Fitting a nanobody to a Streptomyces barrel-like protein

The target was an allene oxide cyclase barrel-like domain-containing protein from Streptomyces, possibly a single domain of it: MSAATGLAALLVCSHPASASSSTTPVPEPEAVFELVARQTQISSIDVDGSSGPSQGDEIVVSGDLIFGSATVGNFGEVCTMTRTAPLDEFDLQCAGSLTLAQGQITFQGQFTVTGAGPGDINFAITGGTGSYKTARGFIHAANVSDTDTQLTVHLIR

The starting binder was a nanobody (VHH) of 118 residues: QVQLQESGGGLVQAGGSLRLSCTTSGFDFDLSVFSWFRQAPGEEREFVGRIYVRFGVTRYADSVKGRFTISRDNAKNTFYLQMNSLKTEDTAVYYCAARGLLGDRLYWGQGTQVTVSS

A model of the two together, with the target as the first chain:
């Protein structure tokens, strides 16, 4: 009988990791990455020809997705005005897609536009295609210029 | 690149009128929100009025409502502040400012002095 038998018993007791290494999946943490959405086209659609904003009016936006200095994809977004208020306040319900090399990420959400603008916006990730077919999470959007919006994508696959 | 330049300031007698202009570049003019602000010496910048160009909707501060009117000329990429029935309290540097319809970053002009004498 050697002291090696006692050490082997201690090593066996210290290996609960074998139970966690192959058969107990640990959920992947969300992946977080940043893109710049650069608007290249924007238009509005006036549903009833009135001089003010109206329920059902649309704003349509598209452009490029930029990572660092490279164009890596494109985006499209349609927003429908769901509420107007007397002081130039209105709500937009938006839905859109980010198109990247590995597939699309889809998103939607509602936000309020005031005299100061929309502020920071969060969109729910509703799914995707290709590598993103199980995508969930959210996108934080913050305007940085007239054409550029910083997107922080919190992706769960 | 976004630029705004005010013009049309000057000296005017109380009860008189003056029209300020703001010439813009680097905006989609139709899908923009333009504002006038003013600042008297030693005071904070005060909102005067705003126009949502596409919708044609205007909003004015209570202190100028009925006396000031915002208008635009899309062909010249210019918007205006028509100031009528001027008071000595309207003496200030007037600034134009702009943002995109869905943006929240204001771009500012350099300002133009308006002096209303009694």
């Amino acid at each position: 009988m050697s002291a090696a038998t006692g050490l082997a018993a201690l090593l066996v007791c210290s290996h609960p990791a074998s139970a966690s290494s192959s058969t107990t999946p640990v959920p992947e943490p969300e992946a977080v990455f940043e893109l710049v959405a650069r608007q290249t086209q924007i238009s509005s659609i006036d549903v009833d020809g009135s001089s003010g904003p109206s329920q059902g009016d649309e704003i349509v936006v598209s452009g490029d997705l930029i990572f660092g200095s490279a164009t890596v994809g494109n985006f499209g977004e349609v927003c429908t005005m769901t509420r107007t208020a007397p002081l130039d306040e209105f709500d937009l319900q938006c839905a859109g897609s980010l198109t990247l090399a590995q597939g699309q990420i889809t998103f939607q959400g509602q936000f309020t536009v005031t005299g100061a603008g929309p502020g920071d916006i969060n969109f729910a990730i509703t799914g995707g295609t290709g590598s993103y077919k199980t995508a969930r999470g959210f996108i934080h959007a913050a305007n940085v210029s007239d054409t550029d919006t910083q997107l922080t994508v919190h992706l769960i696959r | 690149q976004v630029q705004l330049q005010e013009s049309g300031g000057g000296l005017v007698q109380a009860g008189g009128s003056l029209r300020l202009s703001c010439t813009t570049s680097g905006f989609d003019f139709d899908l923009s929100v333009f504002s006038w602000f003013r600042q008297a010496p030693g005071e904070e910048r005060e909102f005067v009025g705003r126009i949502y160009v596409r919708f044609g909707v205007t909003r004015y501060a209570d202190s100028v409502k009925g006396r000031f009117t915002i208008s635009r000329d899309n062909a010249k990429n210019t918007f205006y502040l028509q100031m009528n029935s001027l008071k000595t309290e309207d003496t200030a540097v007037y600034y134009c400012a702009a943002r995109g319809l869905l943006g929240d970053r204001l771009y500012w002009g350099q300002g133009t002095q308006v002096t209303v004498s009694s």

On the target, the site combined hydrophobic strand residues, including Ile59, Met81, Phe90, Phe111 and Val113, with loops offering backbone hydrogen-bonding groups and the acidic Asp88 and Asp146. The binder met it mainly through its CDR2 and CDR3 loops. Numbering runs sequentially along each chain and follows no antibody scheme.

All structures and all changes in binding were computed, and none was confirmed by measurement. Each variant was made from the best design so far, called the parent, and compared with it.

With R105P installed in CDR3, the nanobody was predicted to be an inferior binder. Arg105 had hydrogen-bonded to the backbone of target Val144. Proline cannot donate such a bond and also restricts loop shape, so either effect may have mattered, but the variant could not be placed reliably on the target. The parent was kept.

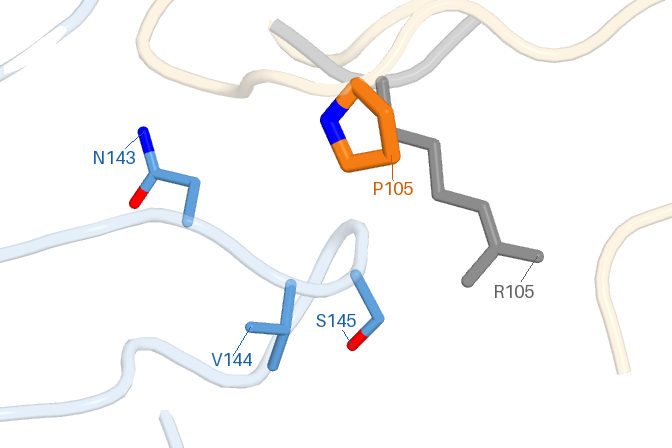
R105P near target Asn143, Val144 and Ser145, with the old side chain gray, the new one orange and target residues blue. In every panel, a dashed line is a polar contact in that particular model; the text counts only contacts that most of the models share.

Following L101F in CDR3, the binder was expected to bind far more strongly. Leu101 had rested against target Ile59 and Phe90, and phenylalanine kept both while also reaching Met81 and Val113. Nearby, binder Leu102 exchanged target Ile59 for Phe111, and binder Phe55 lost touch with target Gly52. The broader aromatic ring probably filled this hydrophobic patch more completely. This variant became the parent.

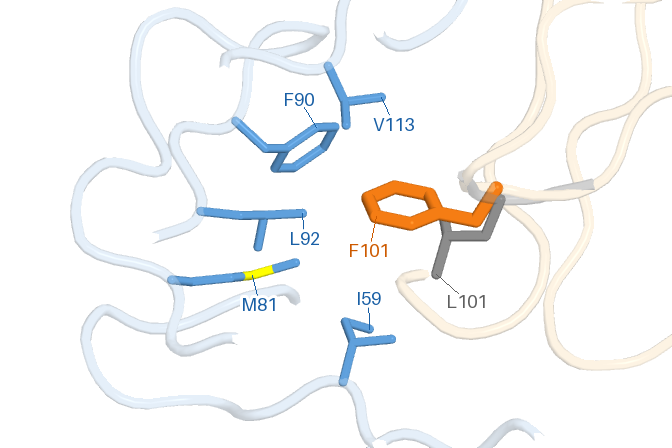
L101F among target Ile59, Met81, Phe90, Leu92 and Val113.

Checked in silico, F101R looked like a major downgrade. It removed the ring that had lain against target Ile59, Met81, Phe90 and Val113, and no trustworthy model of the complex emerged. Burying a charge among nonpolar side chains is costly, which likely made arginine a poor match. Phe101 stayed.

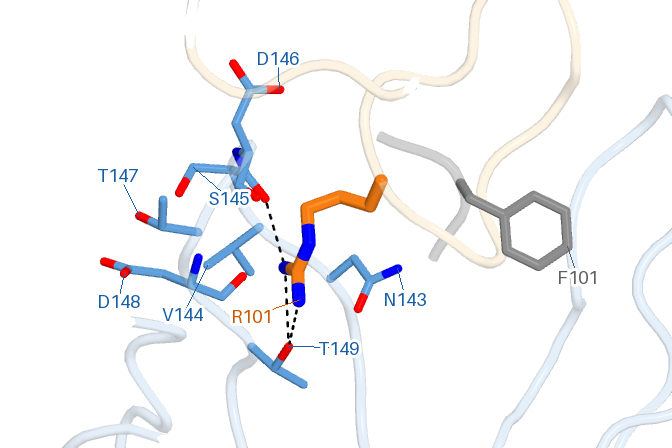
F101R with the target stretch from Asn143 to Thr149.

With G100D in CDR3, the prediction was a far inferior binder. Gly100 had made no consistent target contact in the parent, and the variant's placement was uncertain, so contacts did not explain the result. The loop may have needed glycine's flexibility, or the new carboxylate may have been repelled by target Asp146. The substitution was dropped.

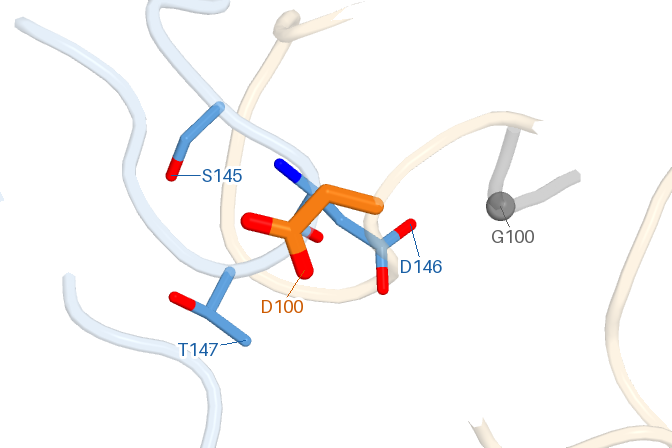
G100D laid onto the parent's pose, beside target Ser145, Asp146 and Thr147.

Following R99Y/F101G/L102F, all in CDR3, modelled binding was much weaker. In the parent, Arg99 had hydrogen-bonded to the backbone of target Thr114 and Gly115, Phe101 had covered the hydrophobic patch, and Leu102 had touched target Phe111. The variant found no convincing bound arrangement. Loss of the ring at 101 was a plausible cause, though the substitutions could not be judged separately. None was retained.

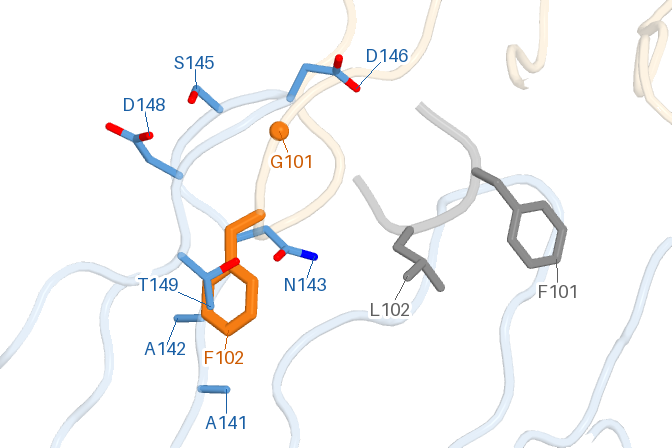
L102F and F101G overlaid on the parent's pose, near target Ala141, Asn143, Asp146 and Thr149.

In silico, Y52W/G103R/D104N looked like an upgrade. In CDR2, Trp52 preserved the tyrosine's hydrogen bond to target Asp88 and its packing against Asp88 and Phe90. It gave up a bond to the target's Gly115 backbone but spread across Val113, Thr114 and Gly115. In CDR3, Gly103 had only grazed the target, whereas Arg103 hydrogen-bonded to target Asn143 and Thr149 and to the backbone of Ser145, Asp146 and Asp148. Binder Asn104 kept the aspartate's bond to the backbone of target Gly119, lost contact with Pro118 and engaged Asn143. Both wider packing and new polar contacts could have helped, and the substitutions passed together into the new parent.

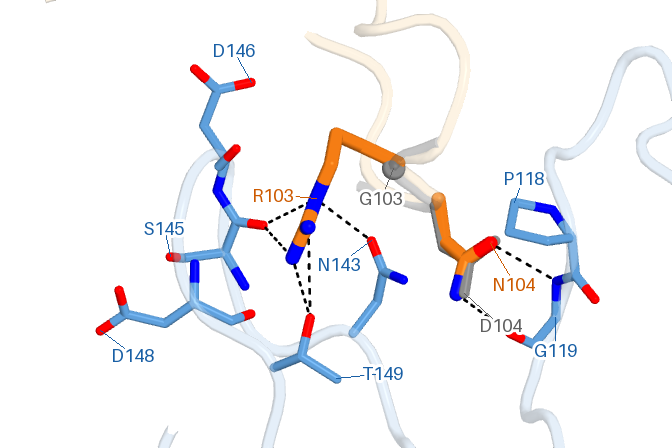
G103R and D104N with target Pro118, Gly119, Asn143, Ser145, Asp146, Asp148 and Thr149.

With T58A installed in CDR2, the nanobody was predicted to be a roughly equivalent binder. Neither threonine nor alanine made lasting contact with the target, which probably explained the indifference. The parent kept Thr58.

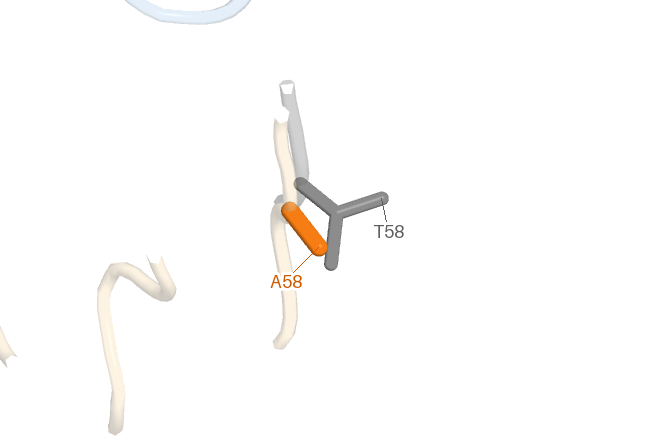
T58A, with no target residue close enough to be drawn.

Following F55Y/F101A/R105Y, the binder was computed to bind far more weakly. In CDR2, Phe55 had touched target Pro53 and Met81, while tyrosine touched Gly52 and Pro53. Binder Ala101 only brushed target Ile59 and Val113, where this parent's ring had pressed against Ile59 and Met81. Binder Tyr105 replaced a faint contact with target Val144 by packing against Ala116. Elsewhere, binder Leu102 left target Phe111, and binder Arg103 lost some of its hydrogen bonds. Uncovering the hydrophobic patch probably contributed, and the variant was set aside.

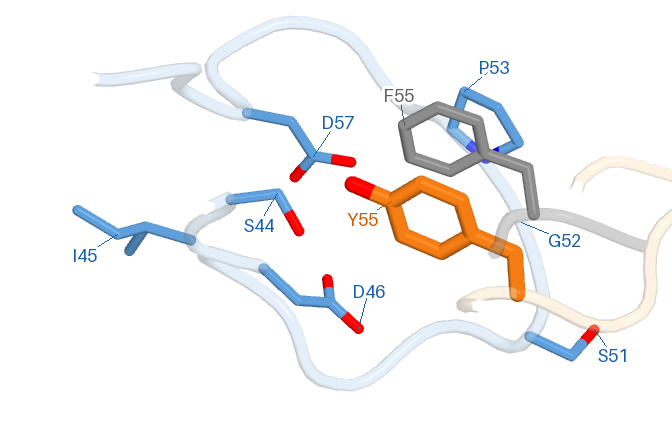
F55Y near target Ser44, Ser51, Gly52, Pro53 and Asp57.

Checked computationally, W52N appeared to be a downgrade. Tryptophan had bonded to target Asp88 and lain across Phe90 and Val113 to Gly115, but asparagine scarcely reached Phe90. Binder Arg59 also lost its salt bridge to target Asp88, although binder Phe55 gained a backbone hydrogen bond with target Gly52. A small amide seemingly could not replace the indole's broad surface, and Trp52 remained.

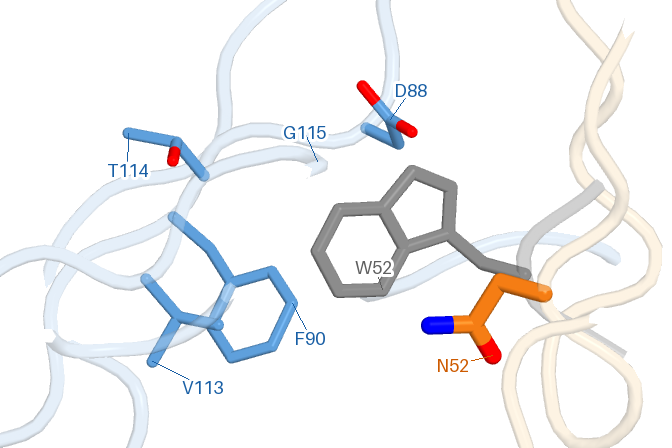
W52N with target Asp88, Phe90, Val113, Thr114 and Gly115.

With W52Y/R103K/N104G in place, a far inferior binder was predicted. Tyr52 recovered its bond to the backbone of target Gly115 but surrendered the packing along Val113 to Gly115. Binder Lys103 touched target Asn143 and bonded to Thr149, without arginine's bonds to the target backbone. Binder Gly104 lost the hydrogen bonds to target Gly119 and Asn143, and the salt bridge from binder Arg59 to target Asp88 disappeared. These scattered losses may have added up. The parent stood.

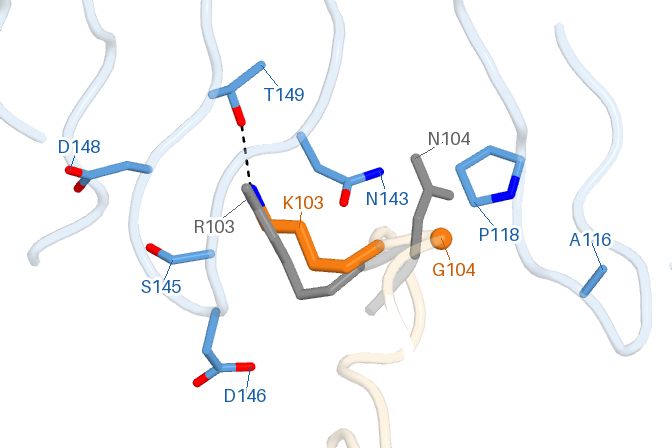
R103K and N104G near target Ala116, Pro118, Asn143, Asp146 and Thr149.

Following R103K alone, the binder was expected to bind about as strongly as before. Lysine gave up arginine's hydrogen-bond network, instead bonding to target Gln39 and lying against Asn143 and Asp146. Binder Leu102 and Asn104 lost contacts with target Asn143, while binder Phe55 and Asn104 gained target Phe90 and Pro118, respectively. Arginine's particular network therefore seemed replaceable, and the preceding variant's loss more likely arose from W52Y, N104G or the combination. Arg103 was kept.

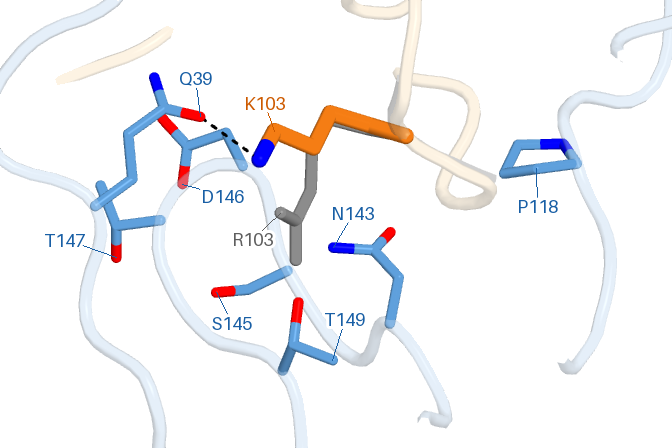
R103K with target Gln39, Pro118, Asn143, Asp146 and Thr149.

In silico, R99S looked like a step down. Arg99 had reached from CDR3 to hydrogen-bond with the backbone of target Thr114 and Gly115 and to touch Ala116. Serine held no stable contact, presumably because it was too short, and new packing between binder Leu102 and target Ile42 apparently did not compensate. The parent was unchanged.

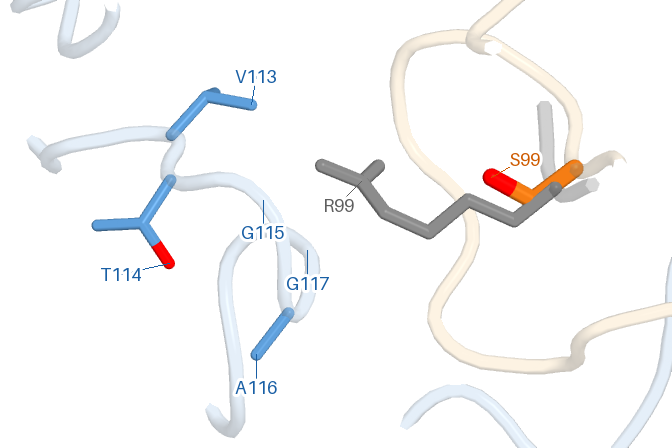
R99S beside the target segment from Val113 to Gly117.

With R54L/G100V/F101L installed, the nanobody was modelled as a much poorer binder. In CDR2, Leu54 touched target Ser44 but could not reproduce arginine's hydrogen bond to it. Binder Val100 sat against target Asp146, which glycine had hardly met, and binder Leu101 only skimmed target Ile59 and no longer reached Met81. Neighbouring contacts shifted both ways, with binder Leu102, for example, losing its backbone bond to target Asn143. Poorer filling at 101 agreed with the earlier leucine-to-phenylalanine comparison, but the other substitutions may have shared the cost. All were discarded.

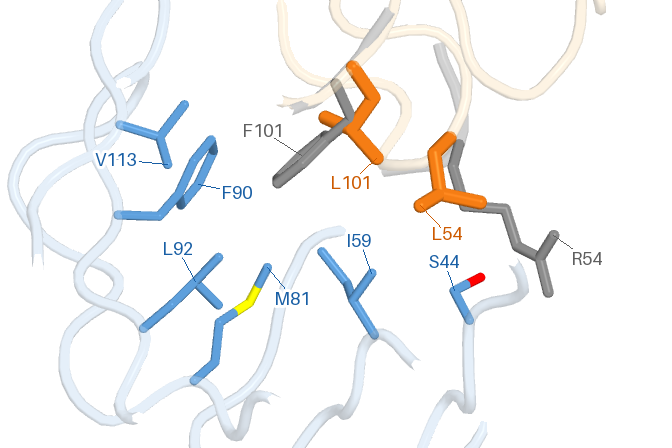
F101L and R54L with target Ser44, Ile59, Met81, Phe90, Leu92 and Val113.

Following Y107N in CDR3, the binder was predicted to bind more strongly. Tyr107 had leaned against target Asp146, whereas asparagine hydrogen-bonded to it, and binder Asn104 gained a further bond to target Asn143. A compact hydrogen-bond donor plausibly suited the carboxylate better than an aromatic ring did. This variant became the parent.

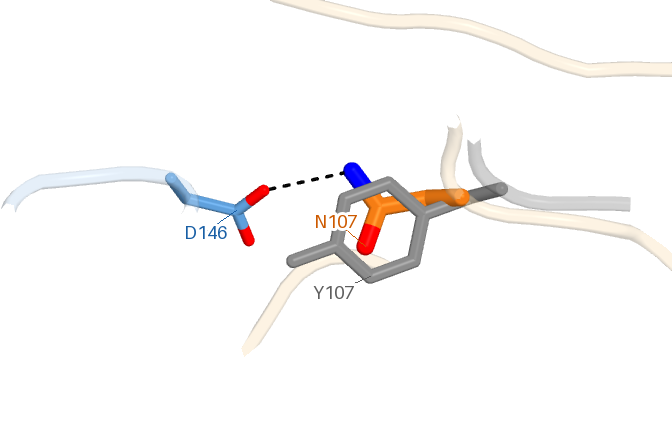
Y107N beside target Asp146.

Checked in silico on this parent, F101R again looked like a severe downgrade. Phenylalanine had still covered target Ile59, Met81, Phe90 and Val113, and the arginine variant could not be positioned with confidence. The polar contacts acquired in the meantime apparently could not make up for a charge at this patch. Phe101 was retained.

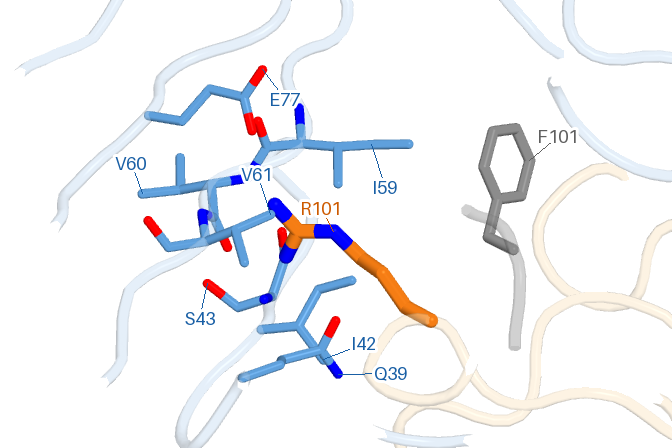
F101R laid onto the parent's pose, near target Gln39, Ile42, Ile59, Val61 and Glu77.

With R50G in CDR2, the nanobody was expected to be a far inferior binder. Arg50 had formed a salt bridge with target Asp88 and touched Gly115, and glycine did neither. Binder Phe101 also lost target Met81 and Val113, and binder Leu102 lost target Phe111, although binder Arg59 and Arg103 picked up contacts with target Leu87 and Asn143, respectively. Arg50 may thus have both paired with the acid and helped seat CDR3. The substitution was rejected.

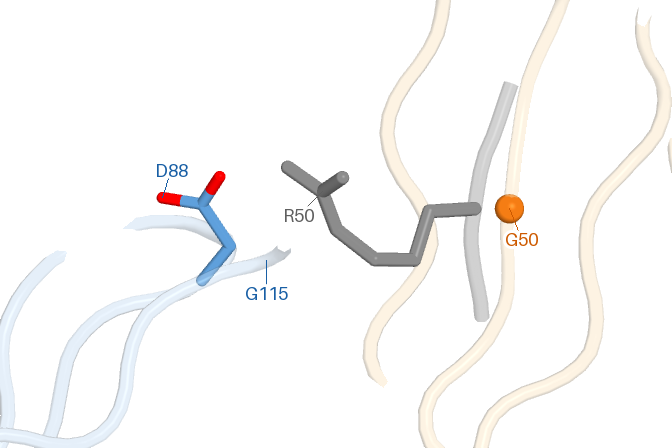
R50G with target Asp88 and Gly115.

The best design overall carried Y52W/L101F/G103R/D104N/Y107N and was predicted to bind far better than the starting nanobody: QVQLQESGGGLVQAGGSLRLSCTTSGFDFDLSVFSWFRQAPGEEREFVGRIWVRFGVTRYADSVKGRFTISRDNAKNTFYLQMNSLKTEDTAVYYCAARGFLRNRLNWGQGTQVTVSS

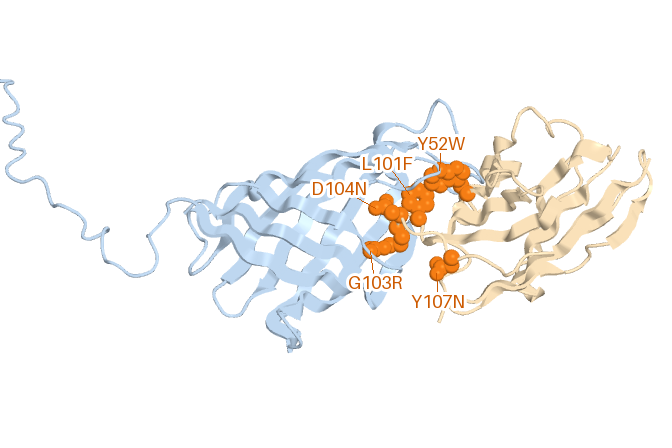
The whole final complex, with the target pale blue, the binder pale orange and the side chains that differ from the start as orange spheres.

In this confidently modelled complex, the binder covered a hydrophobic centre and made polar contacts around it. The predictions favored phenylalanine at binder position 101, against target Ile59, Met81, Phe90 and Val113, with binder Leu102 and Phe55 extending the nonpolar cover. They also favored arginine at 50 to pair with target Asp88, a large aromatic residue such as tryptophan at 52, and the reach of arginine at 99 for the backbone of target Thr114 and Gly115.

At the polar edge, they favored asparagine at binder position 107, facing target Asp146, and accepted either arginine or lysine at 103. Binder Asn104 linked target Gly119 and Asn143, although its contribution was never isolated. Within the binder, the predictions argued against aspartate at 100, proline at 105, small side chains at 50, 52 or 99, and arginine or a smaller residue in place of the ring at 101.